Interviewer: A phenylalanine sits on a strand of our target, the Bkd operon transcriptional regulator from Pseudomonadota, at a site built from both strands and helices.

The target sequence is: MAEVPLDALDKAILAALLVDGRQSQVDLAERVPLSPTAIARRIKALEQSGVIDGYQARVNRKALGLSMMAVVQISLESQSQELLEAFEKAAAAAPSIVSCYMMSGQDDYLITVLARDLADFERIHKEQLSRLPGVSRLHSSFVLREVASRSLPVSSLLR

The starting minibinder is: SRREAERQARLYRDLYLDFKENADKLVQAVKDPEQRREAEREVKEVLRNAYEDYQRALEKLRRAR

Predicted starting complex, target first:
């Protein structure tokens, strides 16, 4: 809810970390006009405020054999709060669902499923998706190419 | 129950139709001719399996009270 105030130096640090999150404070000092100690202090503050809400490795899905990504639109049989909560709990627990969004449009939810291949997606559909509470319709599309994948628009940090 | 059997048959049909609708695009996205032939075999197999699953779901629905 509350907006955290960020100055230009905070934004420069964030922009650098979005490119390479494993940079040392010394490396960052080559790009941001602050001492490594001052950079470390600012990063700590960004973490404590929740502006930096975590660190994660980017993992090559193909190296793990997870080459099939499907986008699935979901319609529920009703809009009751009870059903929404049951569906959301089950979707959050389903191991092959990697994202789940409640939608304002025609469909109730949009999920992303990560599978080894098309046959594996068929199995996931039967074992996980069809068993989600209250599902009336499932409409699956398959990702042919991932053209871009970013967590934030980079330009939002360059002002 | 019959309602659950109807729901399952509908969801199996959804999967079958989605595979059928996307089959050509999935194959055509593969550039290498040898890998494309393998993709074509995979797509045909999953279509057959999905059709069979849908038919089994319809039979279960027919037997429901």
């Amino acid at each position: 809810m509350a907006e955290v105030p960020l100055d230009a130096l905070d934004k420069a640090i964030l922009a650098a970390l979005l490119v390479d999150g494993r940079q040392s404070q010394v490396d960052l000092a080559e790009r941001v006009p602050l001492s490594p100690t001052a950079i470390a202090r600012r990063i700590k503050a960004l973490e404590q405020s929740g502006v930096i809400d975590g660190y994660q490795a980017r993992v090559n899905r193909k190296a793990l054999g997870l080459s099939m990504m499907a986008v699935v639109q979901i319609s529920l049989e009703s809009q009751s709060q009870e059903l929404l909560e049951a569906f959301e709990k089950a979707a959050a627990a389903a191991p092959s669902i990697v994202s789940c969004y409640m939608m304002s449009g025609q469909d109730d939810y949009l999920i992303t499923v990560l599978a080894r291949d098309l046959a594996d997606f068929e199995r996931i559909h039967k074992e996980q998706l069809s068993r989600l509470p209250g599902v009336s319709r499932l409409h699956s599309s398959f990702v042919l190419r991932e053209v871009a994948s970013r967590s934030l628009p980079v330009s939002s940090l360059l002002r | 129950s019959r309602r659950e059997a109807e729901r399952q048959a509908r969801l199996y049909r959804d999967l079958y139709l989605d595979f059928k609708e996307n089959a050509d695009k999935l194959v055509q996205a593969v550039k290498d001719p040898e890998q494309r032939r393998e993709a074509e075999r995979e797509v045909k197999e999953v279509l057959r399996n999905a059709y069979e699953d849908y038919q089994r779901a319809l039979e279960k629905l027919r037997r429901a009270r």

How do they meet?

Designer: That phenylalanine is F142. The binder's first helix runs along the target from S136 to L144, and its second faces the target helix carrying L118, E122 and K126. Here, residues numbered up to 65 are the binder's and higher ones the target's. Every structure and binding outcome is a computed prediction, not a measurement.

Interviewer: Pick the word for predicted binding with L11->M/L15->M: stronger or weaker?

Designer: Weaker, so the parent sequence stays. In the first helix, M11 keeps S130, V135 and L138 but loses R137, while M15 trades F121 for K126. The salt bridge from D14 to R137 also goes. Flexible methionines may fit less snugly than branched leucines.

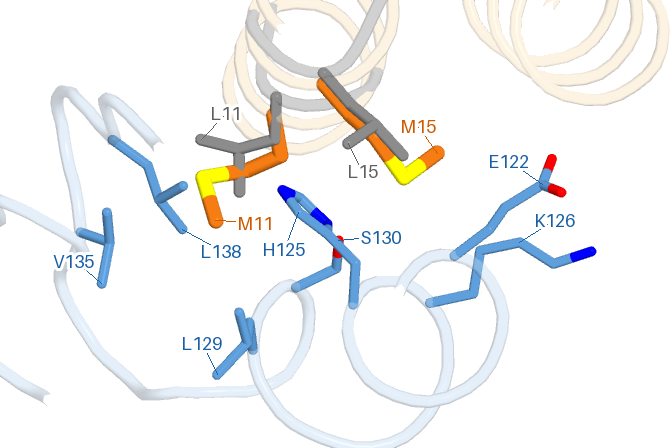
L11->M/L15->M near E122, H125, S130, V135 and L138, with old side chains gray, new ones orange and target residues blue. In every panel, a dashed line is a polar contact in that particular model; the text follows the consensus of the predictions, so the two can differ.

Interviewer: If the parent sequence acquires R10->K/F19->A, where would binding move?

Designer: Downward, the prediction says. F19 lies against L118, F121, E122 and F142, and alanine is too small to reach them. K10 loses arginine's hydrogen bond to the S136 backbone and its packing on R137, and D14's salt bridge disappears. Either mutation could be responsible.

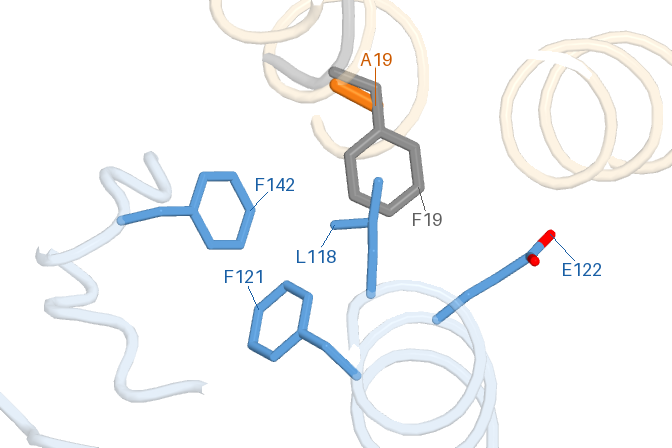
F19->A beside L118, F121, E122 and F142.

Interviewer: What verdict would you give R10->E/D14->L?

Designer: Very unfavourable; predicted binding falls sharply. D14 pairs with R137 and hydrogen-bonds to the L138 backbone. Leucine can do neither, and rests on V135 and S136 instead. E10 makes no lasting contact, and R7 loses its three backbone hydrogen bonds.

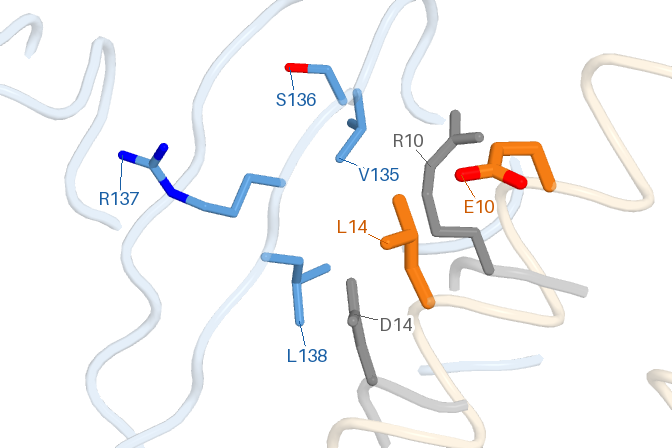
R10->E/D14->L along V135, S136, R137 and L138.

Interviewer: Which direction does binding move with R3->D/N22->M?

Designer: Downward, as modelled. R3 only grazes E77, so little contact is lost there. M22 extends from F142 to L118 and L144, but the binder's L26 loses L118 and F142. The methionine seems to take over its neighbour's surface.

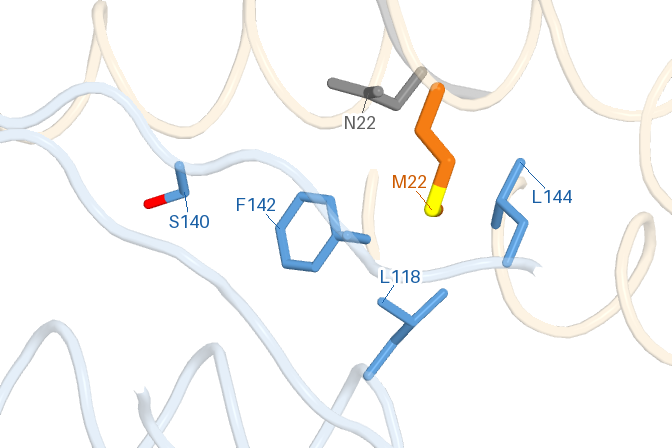
N22->M near L118, F142 and L144.

Interviewer: Is binding lower or higher after N22->Q/N49->S?

Designer: Higher, by prediction, and this mutant becomes the parent sequence. Glutamine, one carbon longer, still rests on F142 and adds hydrogen bonds to the S140 and F142 backbone. On the second helix, S49 hydrogen-bonds to E122, which asparagine hardly reached. These bonds plausibly outweigh F19's lost contacts with L118 and F121, though I can't divide the credit.

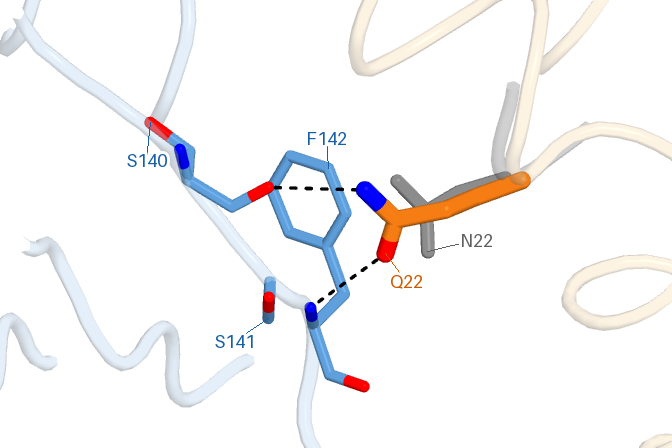
N22->Q beside S140, S141 and F142.

Interviewer: Stronger or weaker with Y12->F/Q22->F?

Designer: Weaker, in the model. F12 leans on K126 as tyrosine did. F22 covers L118, F142 and L144 but cannot make glutamine's hydrogen bonds, and L26 again loses its contacts. More hydrophobic bulk here apparently doesn't repay those losses.

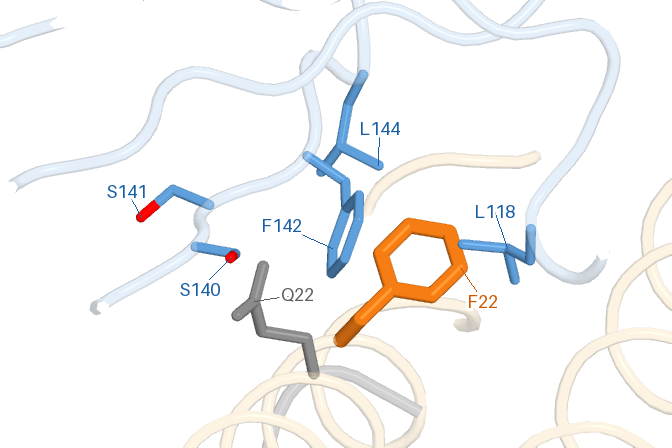
Q22->F near L118, S140, F142 and L144.

Interviewer: Suppose the parent sequence takes Y12->S/D14->L. Where would binding go?

Designer: Steeply downward, the model suggests. S12 falls short of K126, and L14 again gives up R137 and L138. The binder shifts, costing R7 and R10 backbone hydrogen bonds. Both L14 mutants fare badly, which suggests D14 helps hold the helix in register.

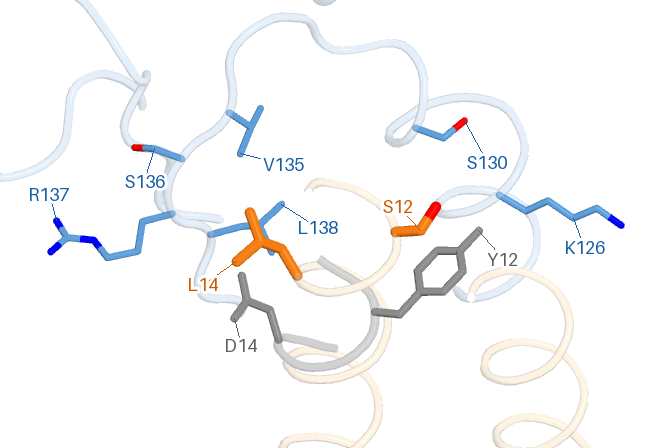
Y12->S/D14->L near K126, V135, R137 and L138.

Interviewer: Your verdict on D18->N/V43->T?

Designer: Very unfavourable; computed binding drops a long way. Yet N18 keeps aspartate's hydrogen bonds to H139 and the S140 backbone. On the second helix, T43 settles against L118 while E42 lets go of it. The lost negative charge may matter, but the contacts don't explain so large a fall.

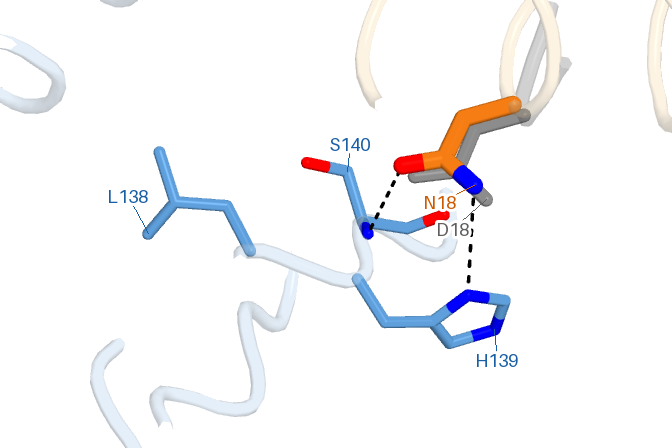
D18->N beside L138, H139 and S140.

Interviewer: Which way does binding move with L11->K/E42->K?

Designer: Far downward, by prediction. K11 gains a hydrogen bond to the S130 backbone but loses R137 and L138, and R7 drops two hydrogen bonds. A charge probably suits this partly hydrophobic spot poorly. K42 could in principle pair with D117, but has no stable contact.

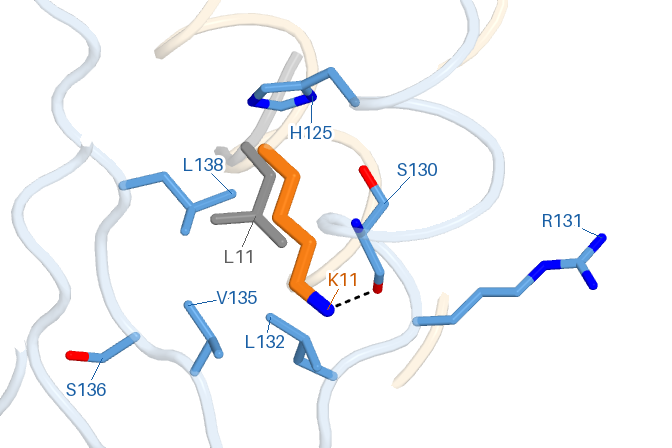
L11->K near S130, V135 and L138.

Interviewer: Lower or higher after Q22->L/L26->V?

Designer: Lower, as computed. L22 touches L118 and F142 but forfeits the backbone hydrogen bonds, and the shorter V26 reaches neither residue. The mutant seems to lose both polar anchoring and hydrophobic cover.

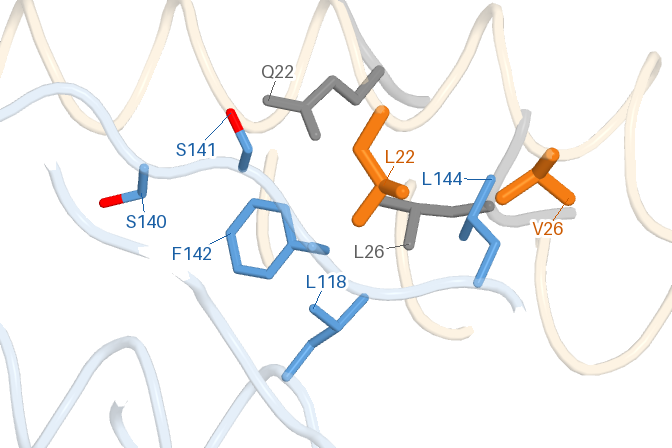
Q22->L/L26->V near L118, S140, F142 and L144.

Interviewer: Which word fits L11->V/A29->S, stronger or weaker?

Designer: Weaker is the prediction. Valine keeps S130 and L138 but loses V135 and R137, and R10 comes off R137 too. S29, further along the first helix, still touches L144 as alanine did. That points tentatively to valine being too short.

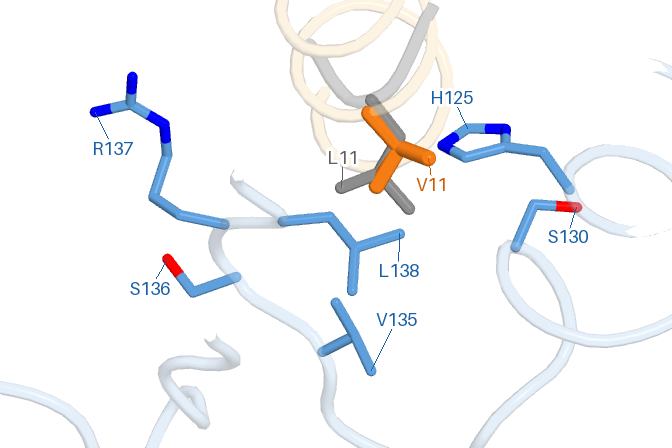
L11->V near S130, V135, R137 and L138.

Interviewer: If the parent sequence gains D18->T/S49->F, where would binding head?

Designer: Well downward, in the model. T18 touches S140 and F142 but loses the hydrogen bonds to H139 and S140. F49 has no hydroxyl to offer E122 and only brushes it. Polar links vanish from both helices, the likely cost.

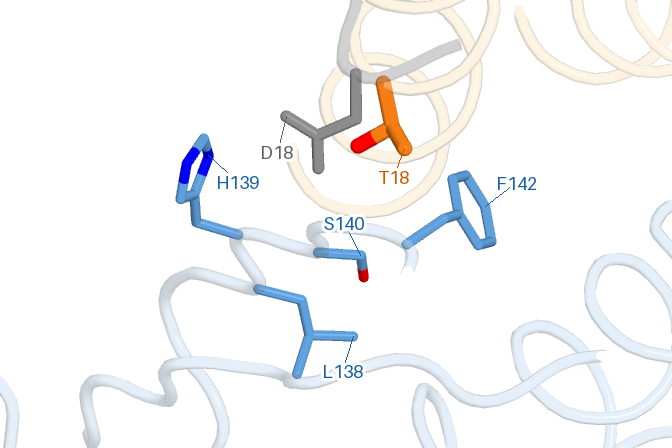
D18->T near H139, S140 and F142.

Interviewer: What is the verdict on L15->F/A50->S?

Designer: Neutral; predicted binding is about flat, and the parent sequence stays. F15 meets F121, E122 and H125 just as leucine does, so there appears to be room for a ring. S50 keeps the hydrogen bond to E122, which comes from its backbone and needs no particular side chain.

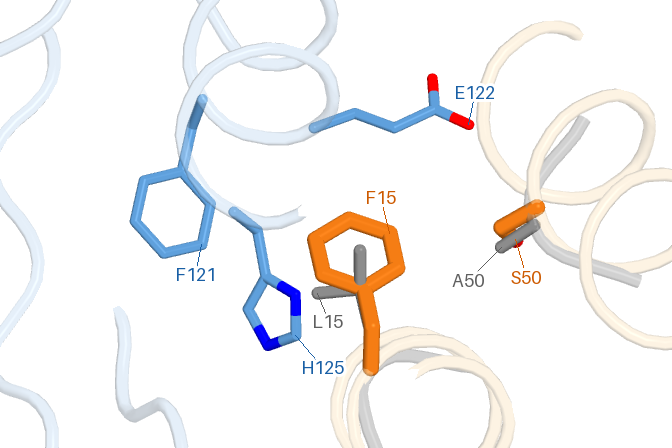
L15->F/A50->S beside F121, E122 and H125.

Interviewer: Which direction for L15->I/D18->P?

Designer: Sharply downward, by prediction, with no reliable pose to read contacts from. Proline removes D18's hydrogen-bonding side chain and tends to break helices. Isoleucine branches close to the backbone and may also fit poorly against F121 and H125.

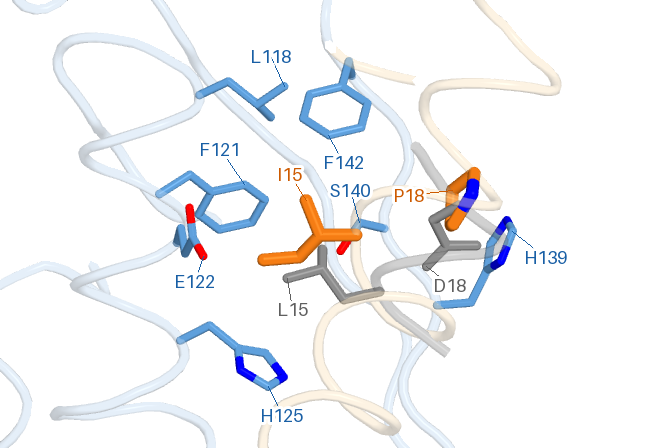
L15->I/D18->P with F121, H125, H139 and S140.

Interviewer: Is binding lower or higher with D18->Y/E42->W?

Designer: Much lower, as modelled, and the binder's placement is uncertain. Two acids that hydrogen-bond to the target backbone, at S140 and L118, become large aromatics. Crowding is a reasonable guess, particularly where D18 lies close to the strand.

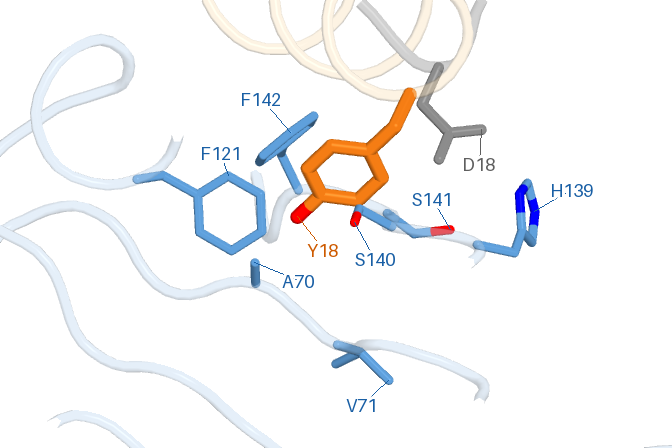
D18->Y, overlaid on the parent sequence's pose, near F121, H139, S140 and F142.

Interviewer: Stronger or weaker for L15->K/L26->E?

Designer: Far weaker, in the prediction, which yields no trustworthy pose. L15 normally packs against F121, E122 and H125, and L26 against L118 and F142. Burying charges at these largely nonpolar contacts would mean stripping away their water, which is probably too costly.

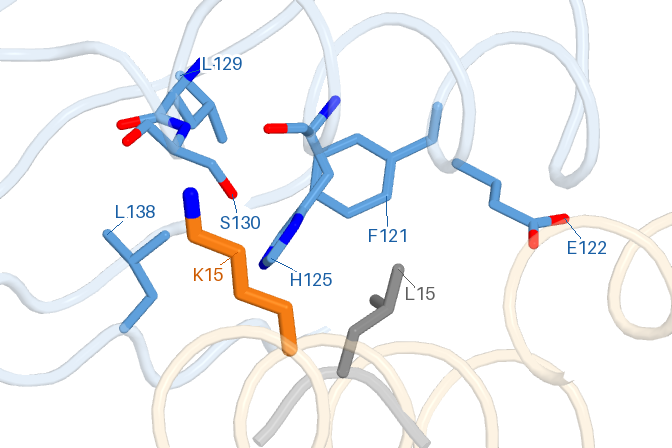
L15->K, overlaid on the parent sequence's pose, near F121, E122, H125 and L138.

Interviewer: Were the parent sequence to acquire R7->K/E42->Q, where would binding move?

Designer: Probably nowhere; it is predicted to stay about level, so neither is kept. R7 hydrogen-bonds to the backbone of S130, L132 and V135, whereas K7 keeps only the L132 bond and rests on V135. Q42 loses its hold on L118 but removes a negative charge near D117. Losses and relief may cancel.

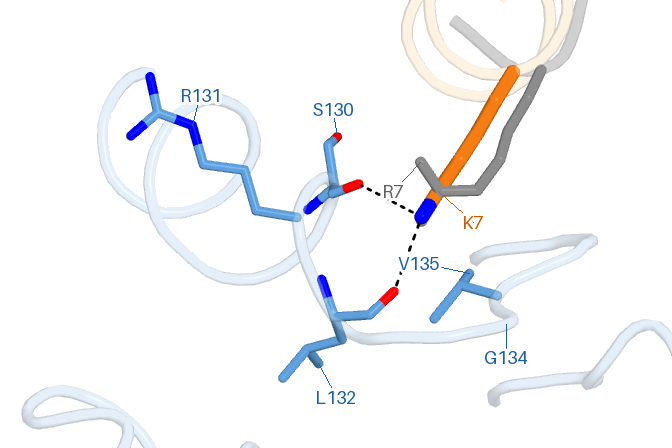
R7->K beside S130, L132 and V135.

Interviewer: And your verdict on L26->M/D53->T?

Designer: Favourable; predicted binding goes up, and both are kept. M26 retains L118 and F142 and extends to L144, while Q22 keeps its hydrogen bonds. On the second helix, T53 gives up a salt bridge with K126 but ends the likely repulsion from E122. Either change could supply the gain.

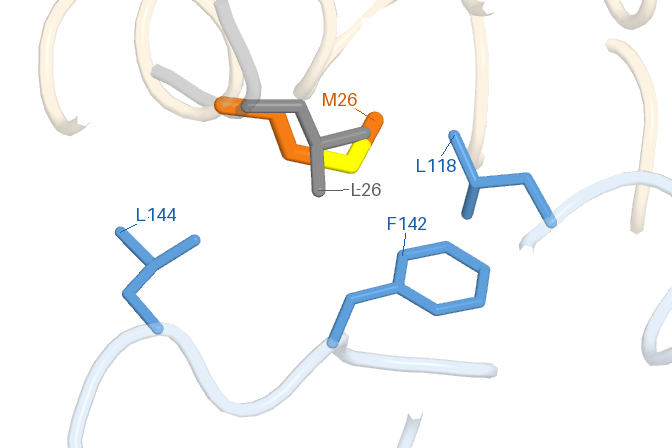
L26->M beside L118, F142 and L144.

Interviewer: Which design comes out best overall?

Designer: The one carrying N22->Q/L26->M/N49->S/D53->T. Its modelled interface is confident, and its predicted binding is far better than the starting design's.

Its sequence is: SRREAERQARLYRDLYLDFKEQADKMVQAVKDPEQRREAEREVKEVLRSAYETYQRALEKLRRAR

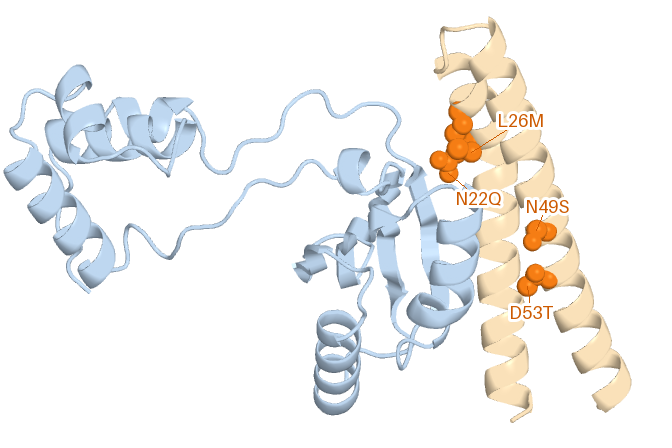
The final complex, with the target pale blue, the binder pale orange and side chains that differ from the start as orange spheres.

Interviewer: What does this target want from a binder?

Designer: The predictions favor a first helix that meets the strand with polar side chains: D14 for R137 and the L138 backbone, D18 at H139 and S140, and Q22 for the backbone of S140 and F142. R7 and R10 add backbone hydrogen bonds, though lysine at 7 is tolerated alongside Q42.

Beside these, they favor hydrophobic packing: leucine at 11, leucine or phenylalanine at 15, phenylalanine at 19, and methionine at 26 spanning L118, F142 and L144. On the second helix, they favor a small hydrogen-bond donor at 49 for E122, and perhaps no acid at 53.

They argue against replacing D14 or D18, putting charges at 11, 15 or 26, shrinking the hydrophobic side chains, and making 22 hydrophobic. Because the mutations come in pairs, each single-position preference remains an inference.